# Reading a Nanobody Interface on a Planctomycetia Histidine Kinase

Our target was a histidine kinase from Planctomycetia, and the stretch we worked with may be only one domain of it. Histidine kinases are signalling enzymes that phosphorylate one of their own histidines and pass the phosphate on to a partner protein.

Target sequence: MNDVSQPAADATNSDTAAAVWFFSGDLLFASRIRSAAERAGVPFALLGRWPDDAPSLPRWIIVDLSTRAGAAAEIRRLASETFPTAQTIAYGPHVQAQRLSQARQAGYDKVLTRGQFDAALPDIFTAADG

The binder was a nanobody, a single antibody domain that reaches its target mainly through three loops, CDR1, CDR2 and CDR3. Residues are numbered sequentially along each chain.

Starting design: QVQLVESGGGLVQAGGSLRLSCAASGYTSNIEAMGWFRQAPGKEREGVAAMILYDDGTLYADSVKGRFTISRDKGKNTVYLQMDSLKPEDTATYYCAAAQKTPSGILRLHWGQGTQVTVSS

The predicted pose of the binder on its target:
Amino acid sequence: MNDVSQPAADATNSDTAAAVWFFSGDLLFASRIRSAAERAGVPFALLGRWPDDAPSLPRWIIVDLSTRAGAAAEIRRLASETFPTAQTIAYGPHVQAQRLSQARQAGYDKVLTRGQFDAALPDIFTAADG
Amino acid sequence: QVQLVESGGGLVQAGGSLRLSCAASGYTSNIEAMGWFRQAPGKEREGVAAMILYDDGTLYADSVKGRFTISRDKGKNTVYLQMDSLKPEDTATYYCAAAQKTPSGILRLHWGQGTQVTVSS
Repeated sequence: MNDVSQPAADATNSDTAAAVWFFSGDLLFASRIRSAAERAGVPFALLGRWPDDAPSLPRWIIVDLSTRAGAAAEIRRLASETFPTAQTIAYGPHVQAQRLSQARQAGYDKVLTRGQFDAALPDIFTAADG
Repeated sequence: QVQLVESGGGLVQAGGSLRLSCAASGYTSNIEAMGWFRQAPGKEREGVAAMILYDDGTLYADSVKGRFTISRDKGKNTVYLQMDSLKPEDTATYYCAAAQKTPSGILRLHWGQGTQVTVSS
């Protein structure tokens, strides 16, 4: 069983490389992404908004446009200012073309449909270039 | 802190139904999502159904779509899982989960102790 009592705010690995930050309210998909990160040996943080104190040093910043579209442009801007080497990924349902287009305009490194992101999950945290 | 209490598990024949409930109590401010996960012996825990509380959006695993329904009492932090057309492969311990936004922006997951569902063939 995954240990779910671990406090996210006490992830004292600000000096730890290679973490996944996931902005979403989708608990089911969050569980799948957490499992992919764990298989790759990287820490995972589920975020409701840009955190006041970084729980980790992010290598991947992933935004779920179905639950966080209103914050996506701000998250991308803050990522570029604070963690410019982090790979930024936005994903959303293919029927929400405007949200996908707005994420591309904000400058996300990858903008995927939900199905494309789901297909990428097995390799996304183990590939050298992400 | 948040306490999650599940109820409604039990033994049922294939084709039958059960209804699980989960009540959140204690410090329940800023709970944004609640849902159900399950774990069968020797398997990883998997998501079953979830509800996004601010808009009542629902999410389901493909294996349960059309058979399970998540719902809640409006204005309360209680969610239900109606499980119809149960199959032996639905046998698992079912856990309630809640995602609570901390002041710092982290979504902390809280878990119940679990309730056993056993579906006999």

The structures and the binding effects described here are all model predictions, and experiments might show something different.

The site on the target had three characters. There was a greasy patch, with Leu27 and Leu28 on a helix and Leu46 and Leu47 on a strand. Next to it ran a loop from Gly48 to Asp52, rich in exposed backbone. At the edge sat a polar area with Ser66, Thr67 and the positively charged Arg68.

In the starting model, the binder's CDR3 did much of the work. Its Leu107 lay against the target's Leu46, Leu47 and Gly48, and Ile106 covered Leu47 and Pro55. The backbone of residues 103 to 105 and 107 hydrogen-bonded along the target's strand and loop. From CDR1, Glu32 formed a salt bridge with Arg68 and Ala33 sat on Leu27, where framework residue Phe37 joined it. Leu59 in CDR2 rested on Asp26.

## Round 1

The first swap was serine 104 to aspartate, in CDR3. The serine's backbone paired with the backbone of the target's Asp52.

The swap was computed to be unfavorable, so the starting design remained the best design so far. The model could not place the variant with confidence, leaving no new contacts to read. A likely reason is charge: the swap put a negative side chain close to the target's own Asp52.

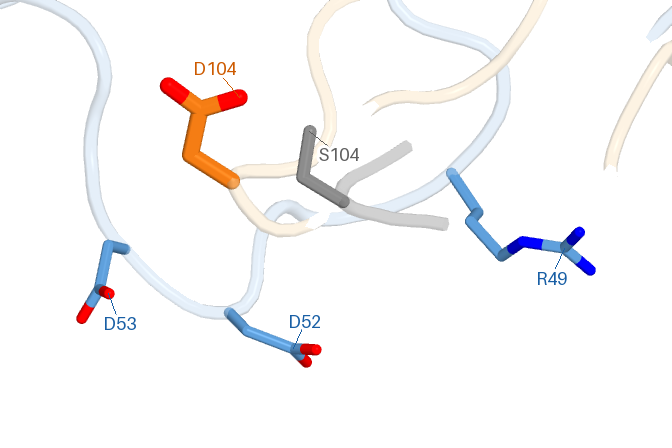
Close-up of serine 104 to aspartate, with the old side chain gray, the new one orange, and the target's Arg49, Asp52 and Asp53 blue. Throughout, dashed lines are the polar contacts of just the one model drawn; the text counts only contacts that most of the models share.

## Round 2

Two swaps came together: isoleucine 52 to asparagine in CDR2, and glycine 105 to glutamine in CDR3. Ile52 only grazed the target's Gly25 and Thr67, while Gly105 made backbone hydrogen bonds with Gly48 and Arg49.

Predicted affinity fell sharply, and the best design so far was unchanged. No trustworthy placement emerged for either new residue. Glutamine's added bulk at a close backbone contact may have hurt, but the round could not separate the two swaps.

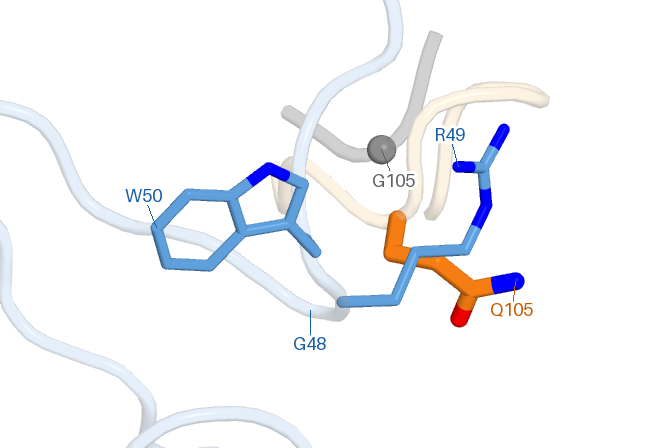
Close-up of glycine 105 to glutamine, laid onto the earlier design's pose, with the target's Gly48, Arg49 and Trp50.

## Round 3

CDR2 took both swaps here: isoleucine 52 to tyrosine, and tyrosine 54 to serine. Ile52 had its light touch on Gly25 and Thr67, and Tyr54 brushed Thr67.

The pair was predicted to destabilize the complex strongly, and it was set aside. The variant's position was too uncertain to interpret. Tyrosine is much larger than isoleucine, so crowding at 52 is one possibility, though the loss of Tyr54 could also have contributed.

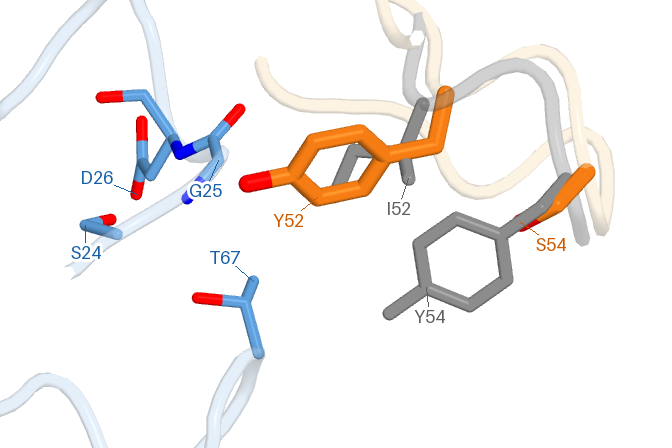
Close-up of isoleucine 52 to tyrosine and tyrosine 54 to serine, laid onto the earlier design's pose, with the target's Ser24, Gly25, Asp26 and Thr67.

## Round 4

Next came glutamate 32 to methionine in CDR1, with glycine 105 to tryptophan in CDR3. Glu32 held the salt bridge to the target's Arg68, and Gly105 held its backbone bonds to Gly48 and Arg49.

A large predicted loss followed, and the best design so far stayed in place. The model reached no firm answer on how this variant would sit. Methionine has no charge to offer Arg68, and tryptophan is far bulkier than glycine; either change could plausibly have done harm.

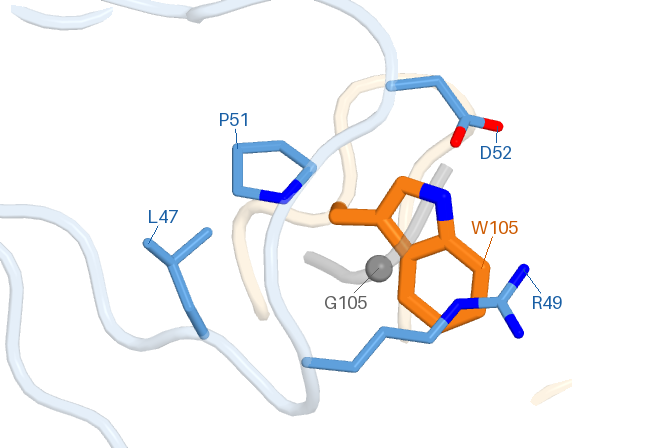
Close-up of glycine 105 to tryptophan, with the target's Leu47, Arg49, Pro51 and Asp52.

## Round 5

This round changed two CDR3 positions, proline 103 to tryptophan and leucine 107 to serine. Pro103 gave a backbone hydrogen bond to Arg49. Leu107 paired with the backbone of Leu46 and covered Leu46, Leu47 and Gly48.

The combination was computed to be highly unfavorable and was not kept. Its contacts could not be read reliably. Serine is small and polar, so it probably made a poor substitute for leucine on a greasy patch, although Trp103 may share the blame.

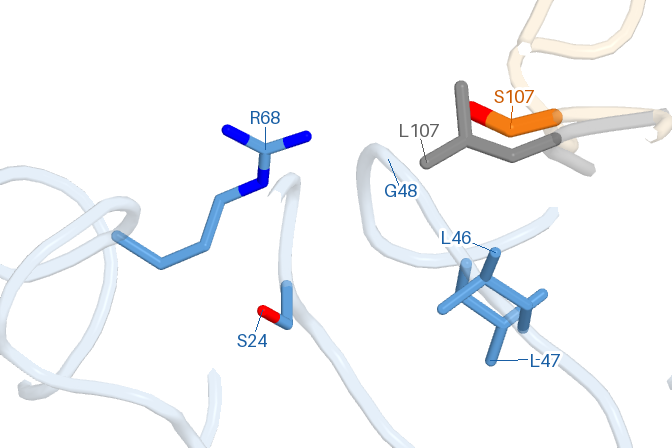
Close-up of leucine 107 to serine, laid onto the earlier design's pose, with the target's Ser24, Leu46, Leu47, Gly48 and Arg68.

## Round 6

Two small residues at the start of CDR3 were enlarged: alanine 97 to isoleucine and alanine 99 to tryptophan. Both alanines lightly touched the target's Leu27.

Predicted affinity dropped steeply, so neither swap was carried forward. Again the model gave no dependable placement. Both new side chains are greasy, which should suit Leu27, so the likelier problem was size.

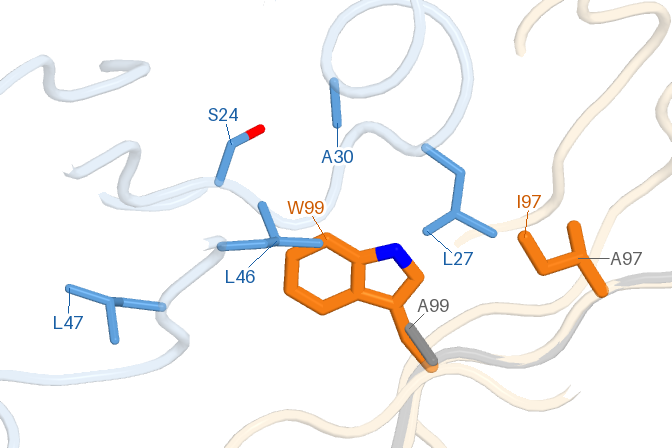
Close-up of alanine 97 to isoleucine and alanine 99 to tryptophan, laid onto the earlier design's pose, with the target's Ser24, Leu27, Ala30, Leu46 and Leu47.

## Round 7

Tyrosine 54 to asparagine, in CDR2, was paired with glycine 105 to isoleucine, in CDR3. The tyrosine had its slight contact with Thr67, and the glycine its backbone bonds to Gly48 and Arg49.

The outcome was a severe predicted loss, and the best design so far did not change. Where the variant would settle remained unclear. Isoleucine's bulk in place of glycine is a reasonable suspect, but Asn54 was not tested alone.

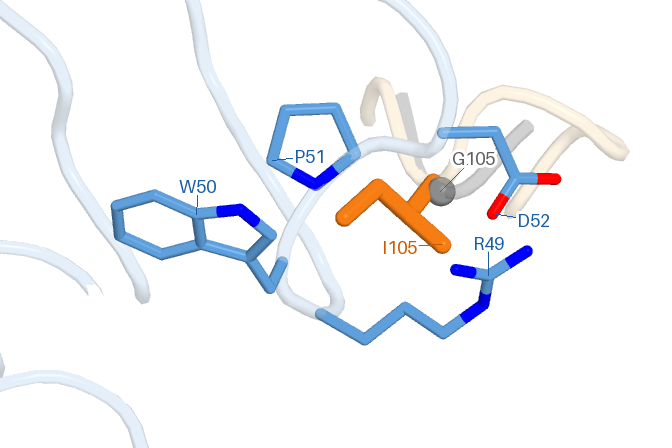
Close-up of glycine 105 to isoleucine, laid onto the earlier design's pose, with the target's Arg49, Trp50, Pro51 and Asp52.

## Round 8

Neighbors in CDR3 were swapped: leucine 107 to tyrosine and arginine 108 to leucine. Leu107 was the residue lying on Leu46, Leu47 and Gly48, while Arg108 had no steady contact with the target.

Together they were predicted to destabilize the complex by a wide margin, and the design reverted. No convincing pose came back. Tyrosine is larger than leucine and carries a polar group, which may not have suited the space over the strand.

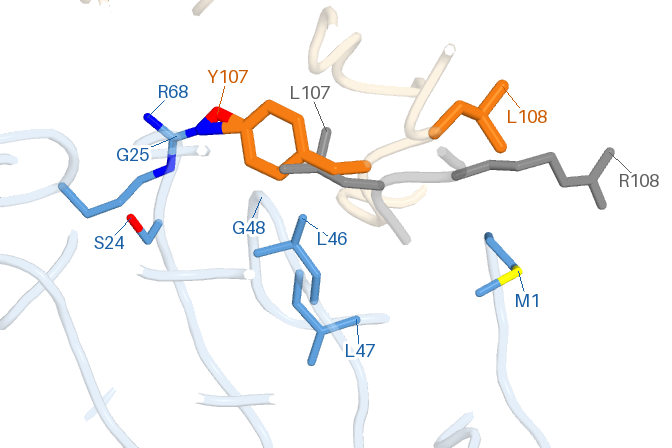
Close-up of leucine 107 to tyrosine and arginine 108 to leucine, with the target's Met1, Ser24, Gly25, Leu46, Leu47, Gly48 and Arg68.

## Round 9

Here glycine 35 to proline, in CDR1, joined isoleucine 106 to valine, in CDR3. Gly35 just reached Leu27, and Ile106 sat against Leu47 and Pro55.

This was computed to be very unfavorable, and the best design so far held. The model left the new arrangement unresolved. Valine is only slightly smaller than isoleucine and just as greasy, so the stiffer, bulkier proline may have mattered more, but that is a guess.

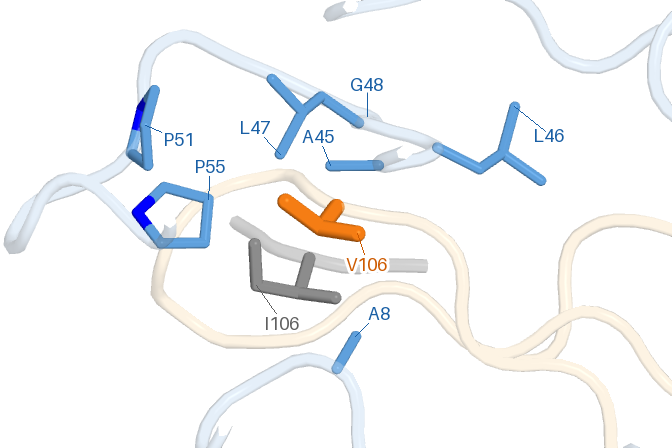
Close-up of isoleucine 106 to valine, laid onto the earlier design's pose, with the target's Ala8, Ala45, Leu46, Leu47, Gly48, Pro51 and Pro55.

## Round 10

Two arginines went in: tyrosine 54 to arginine in CDR2 and proline 103 to arginine in CDR3. Tyr54 scarcely met Thr67, and Pro103 supplied its backbone hydrogen bond to Arg49.

Predicted affinity rose, and this double variant became the best design so far. Arg103 kept the backbone bond to Arg49, while Arg54 made no steady contact. The listed contacts therefore do not explain the gain, nor show which arginine brought it.

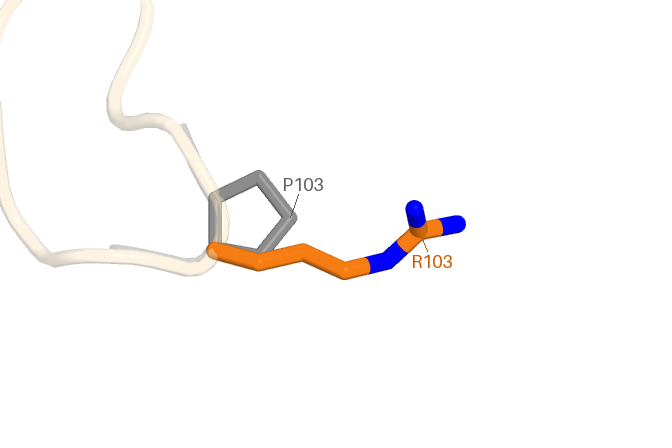
Close-up of proline 103 to arginine, with no target residue close enough to be drawn.

## Round 11

A single swap followed, glycine 57 to arginine in CDR2. The glycine had no steady contact with the target.

The change was predicted to stabilize the complex, and Arg57 was carried forward in the new best design so far. The arginine now skimmed the target's Ser66 and Thr67. Its long, polar side chain probably suited that polar edge better than a glycine with no side chain to extend.

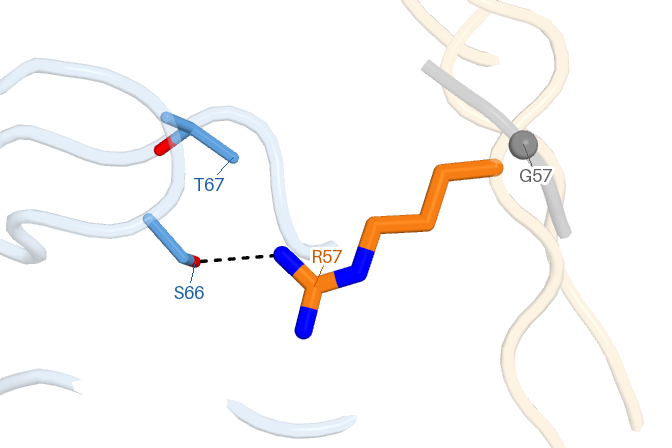
Close-up of glycine 57 to arginine, with the target's Ser66 and Thr67.

## Round 12

Alanine 33 to glycine, in CDR1, came with arginine 57 back to glycine, in CDR2. Ala33 rested on Leu27, and Arg57 had its light contact with Ser66 and Thr67.

A heavy predicted loss resulted, so Ala33 and Arg57 both stayed. Gly33 kept only a trace of the contact with Leu27, and Gly57 had none with the target. Undoing the previous round's gain should account for part of the loss; the missing methyl group at 33 may account for more.

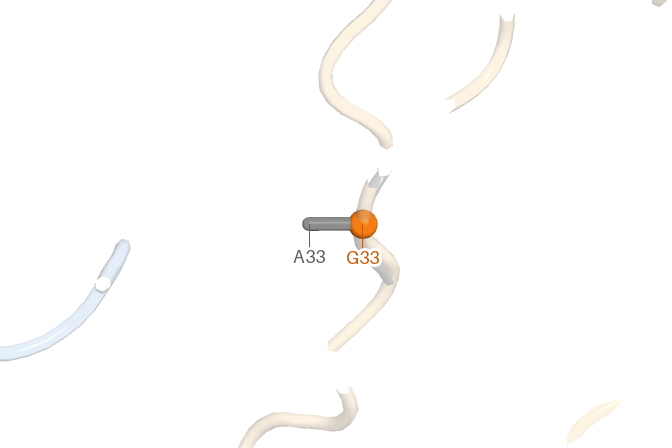
Close-up of alanine 33 to glycine, with the old binder laid onto the new pose and no target residue close enough to be drawn.

## Round 13

CDR3 was changed at two adjoining positions, serine 104 to arginine and glycine 105 to aspartate. Ser104 paired through its backbone with Asp52, and Gly105 with Gly48 and Arg49.

The pair was computed to be strongly unfavorable and went no further. The model could not commit to a binding position. Arg104 brought a charge opposite to Asp52's, yet that did not rescue the pair; a side chain at 105 may again have been too much.

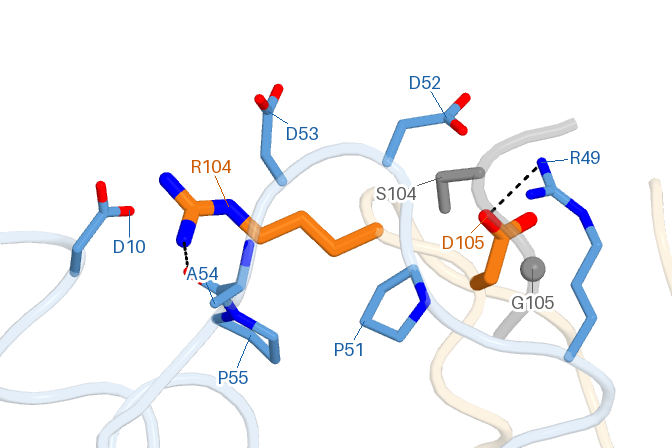
Close-up of serine 104 to arginine and glycine 105 to aspartate, with the target's Asp10, Arg49, Pro51, Asp52, Asp53, Ala54 and Pro55.

## Round 14

Two aromatics entered CDR3: alanine 99 to tyrosine and isoleucine 106 to phenylalanine. Ala99 grazed Leu27, and Ile106 lay on Leu47.

Predicted affinity fell, though less drastically than in many rounds, and the best design so far was retained. This time the contacts were readable. Tyr99 lay on Leu27 and Leu46 and hydrogen-bonded to Leu27's backbone, while Phe106 spread over Asp15, Ala18, Trp21, Ala45, Leu47 and Pro55. But the binder shifted, and Glu32 lost its salt bridge with Arg68, while Ala33 and Phe37 came away from Leu27. The larger side chains perhaps gained contacts at the expense of the original fit.

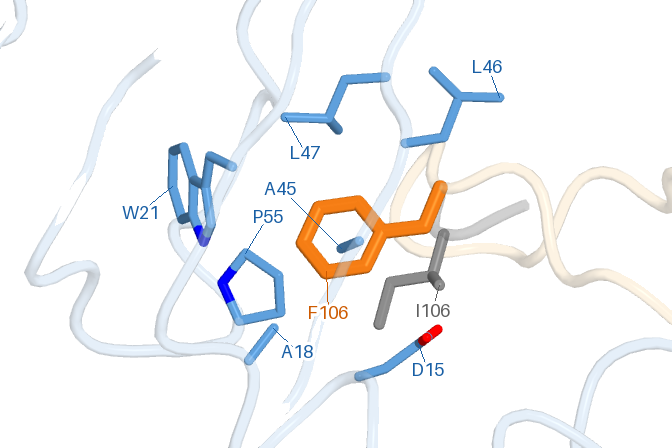
Close-up of isoleucine 106 to phenylalanine, with the old binder laid onto the new pose and the target's Asp15, Ala18, Trp21, Ala45, Leu46, Leu47 and Pro55.

## Round 15

Glycine 105 to methionine and leucine 107 to phenylalanine were tried together in CDR3. Gly105 had its backbone bonds to Gly48 and Arg49, and Leu107 its place on Leu46, Leu47 and Gly48.

The result was a large predicted loss, and both original residues remained. No reliable contacts could be assigned. Phenylalanine is greasy like leucine, so greasiness alone was evidently not enough to save the pair; added size at either position may be the reason.

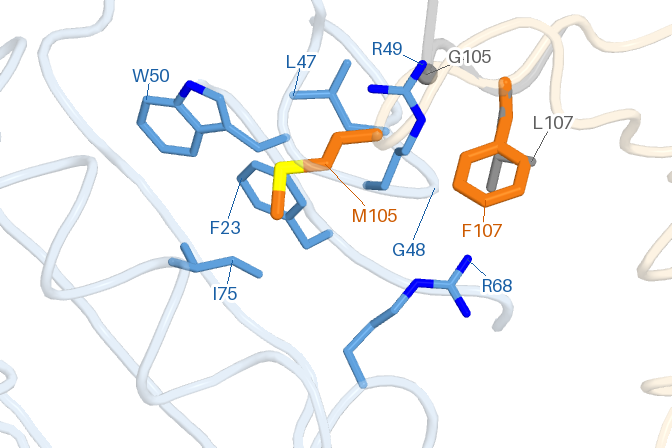
Close-up of glycine 105 to methionine and leucine 107 to phenylalanine, laid onto the earlier design's pose, with the target's Phe23, Leu47, Gly48, Arg49, Trp50, Arg68 and Ile75.

## Round 16

Serine 29 to phenylalanine, in CDR1, was combined with lysine 101 to glutamate, in CDR3. Ser29 had no steady contact with the target, and Lys101 lay against Gly48.

The pair gave a predicted gain and became the best design so far. Phe29 still made no steady contact. Glu101 lightly touched Gly48 and Arg68, and the binder's Leu109 now rested on Leu46. A negative charge near Arg68 is a sensible partial explanation, but Phe29's share is unknown.

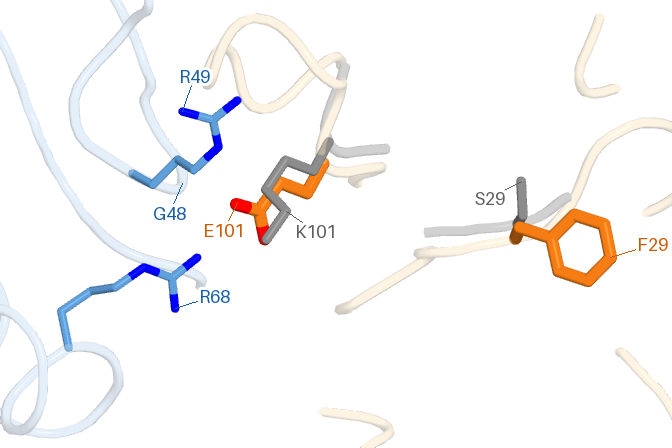
Close-up of serine 29 to phenylalanine and lysine 101 to glutamate, with the target's Gly48, Arg49 and Arg68.

## The design that came out

The round 16 design was the overall best, with a predicted affinity far above the start's. It carried five swaps: Phe29, Arg54, Arg57, Glu101 and Arg103. In its final model, Arg57's side chain hydrogen-bonded to the backbone of Ser66.

Final design: QVQLVESGGGLVQAGGSLRLSCAASGYTFNIEAMGWFRQAPGKEREGVAAMILRDDRTLYADSVKGRFTISRDKGKNTVYLQMDSLKPEDTATYYCAAAQETRSGILRLHWGQGTQVTVSS

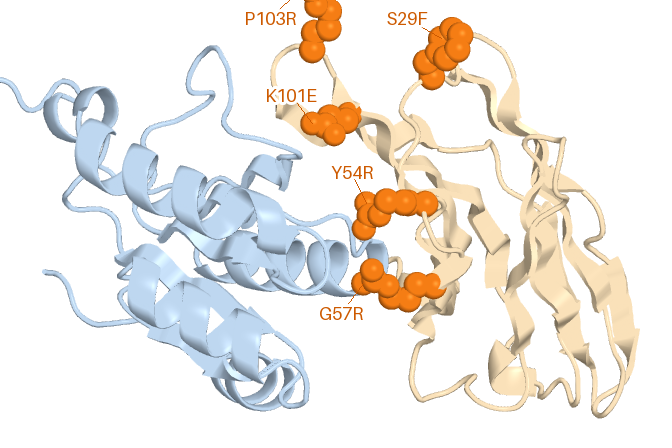
The whole final complex, with the target pale blue, the binder pale orange, and the side chains that differ from the start shown as orange spheres.

## What this target wants from a binder

The predictions favor a greasy, closely fitted center. Leucine at 107 suits the target's Leu46 and Leu47; serine, tyrosine and phenylalanine all came out worse there, though always beside another swap. Isoleucine at 106 is also favored, with the same caution. Small alanines at 97 and 99 seem to fit near Leu27, and alanine at 33 looks preferable to glycine.

Along the loop from Gly48 to Asp52, the binder's backbone matters most. Glycine at 105 is the safest choice: five different replacements all accompanied large predicted losses, though never alone. At 104, keep serine; aspartate was unfavorable by itself.

At the polar edge, charge helps. Glutamate at 32 pairs with Arg68, and glutamate at 101 may add to that. Arginine at 57, the one gain seen from a single swap, reaches toward Ser66 and Thr67. Arginines at 54 and 103 are favored as a pair, for reasons the contacts do not reveal.

What the predictions advise against is bulk where CDR3 runs close to the target, polar replacements over the leucines, and any change that costs the bridge to Arg68. Round 14 adds a last caution: more contacts do not guarantee a better predicted binder if the original fit is lost.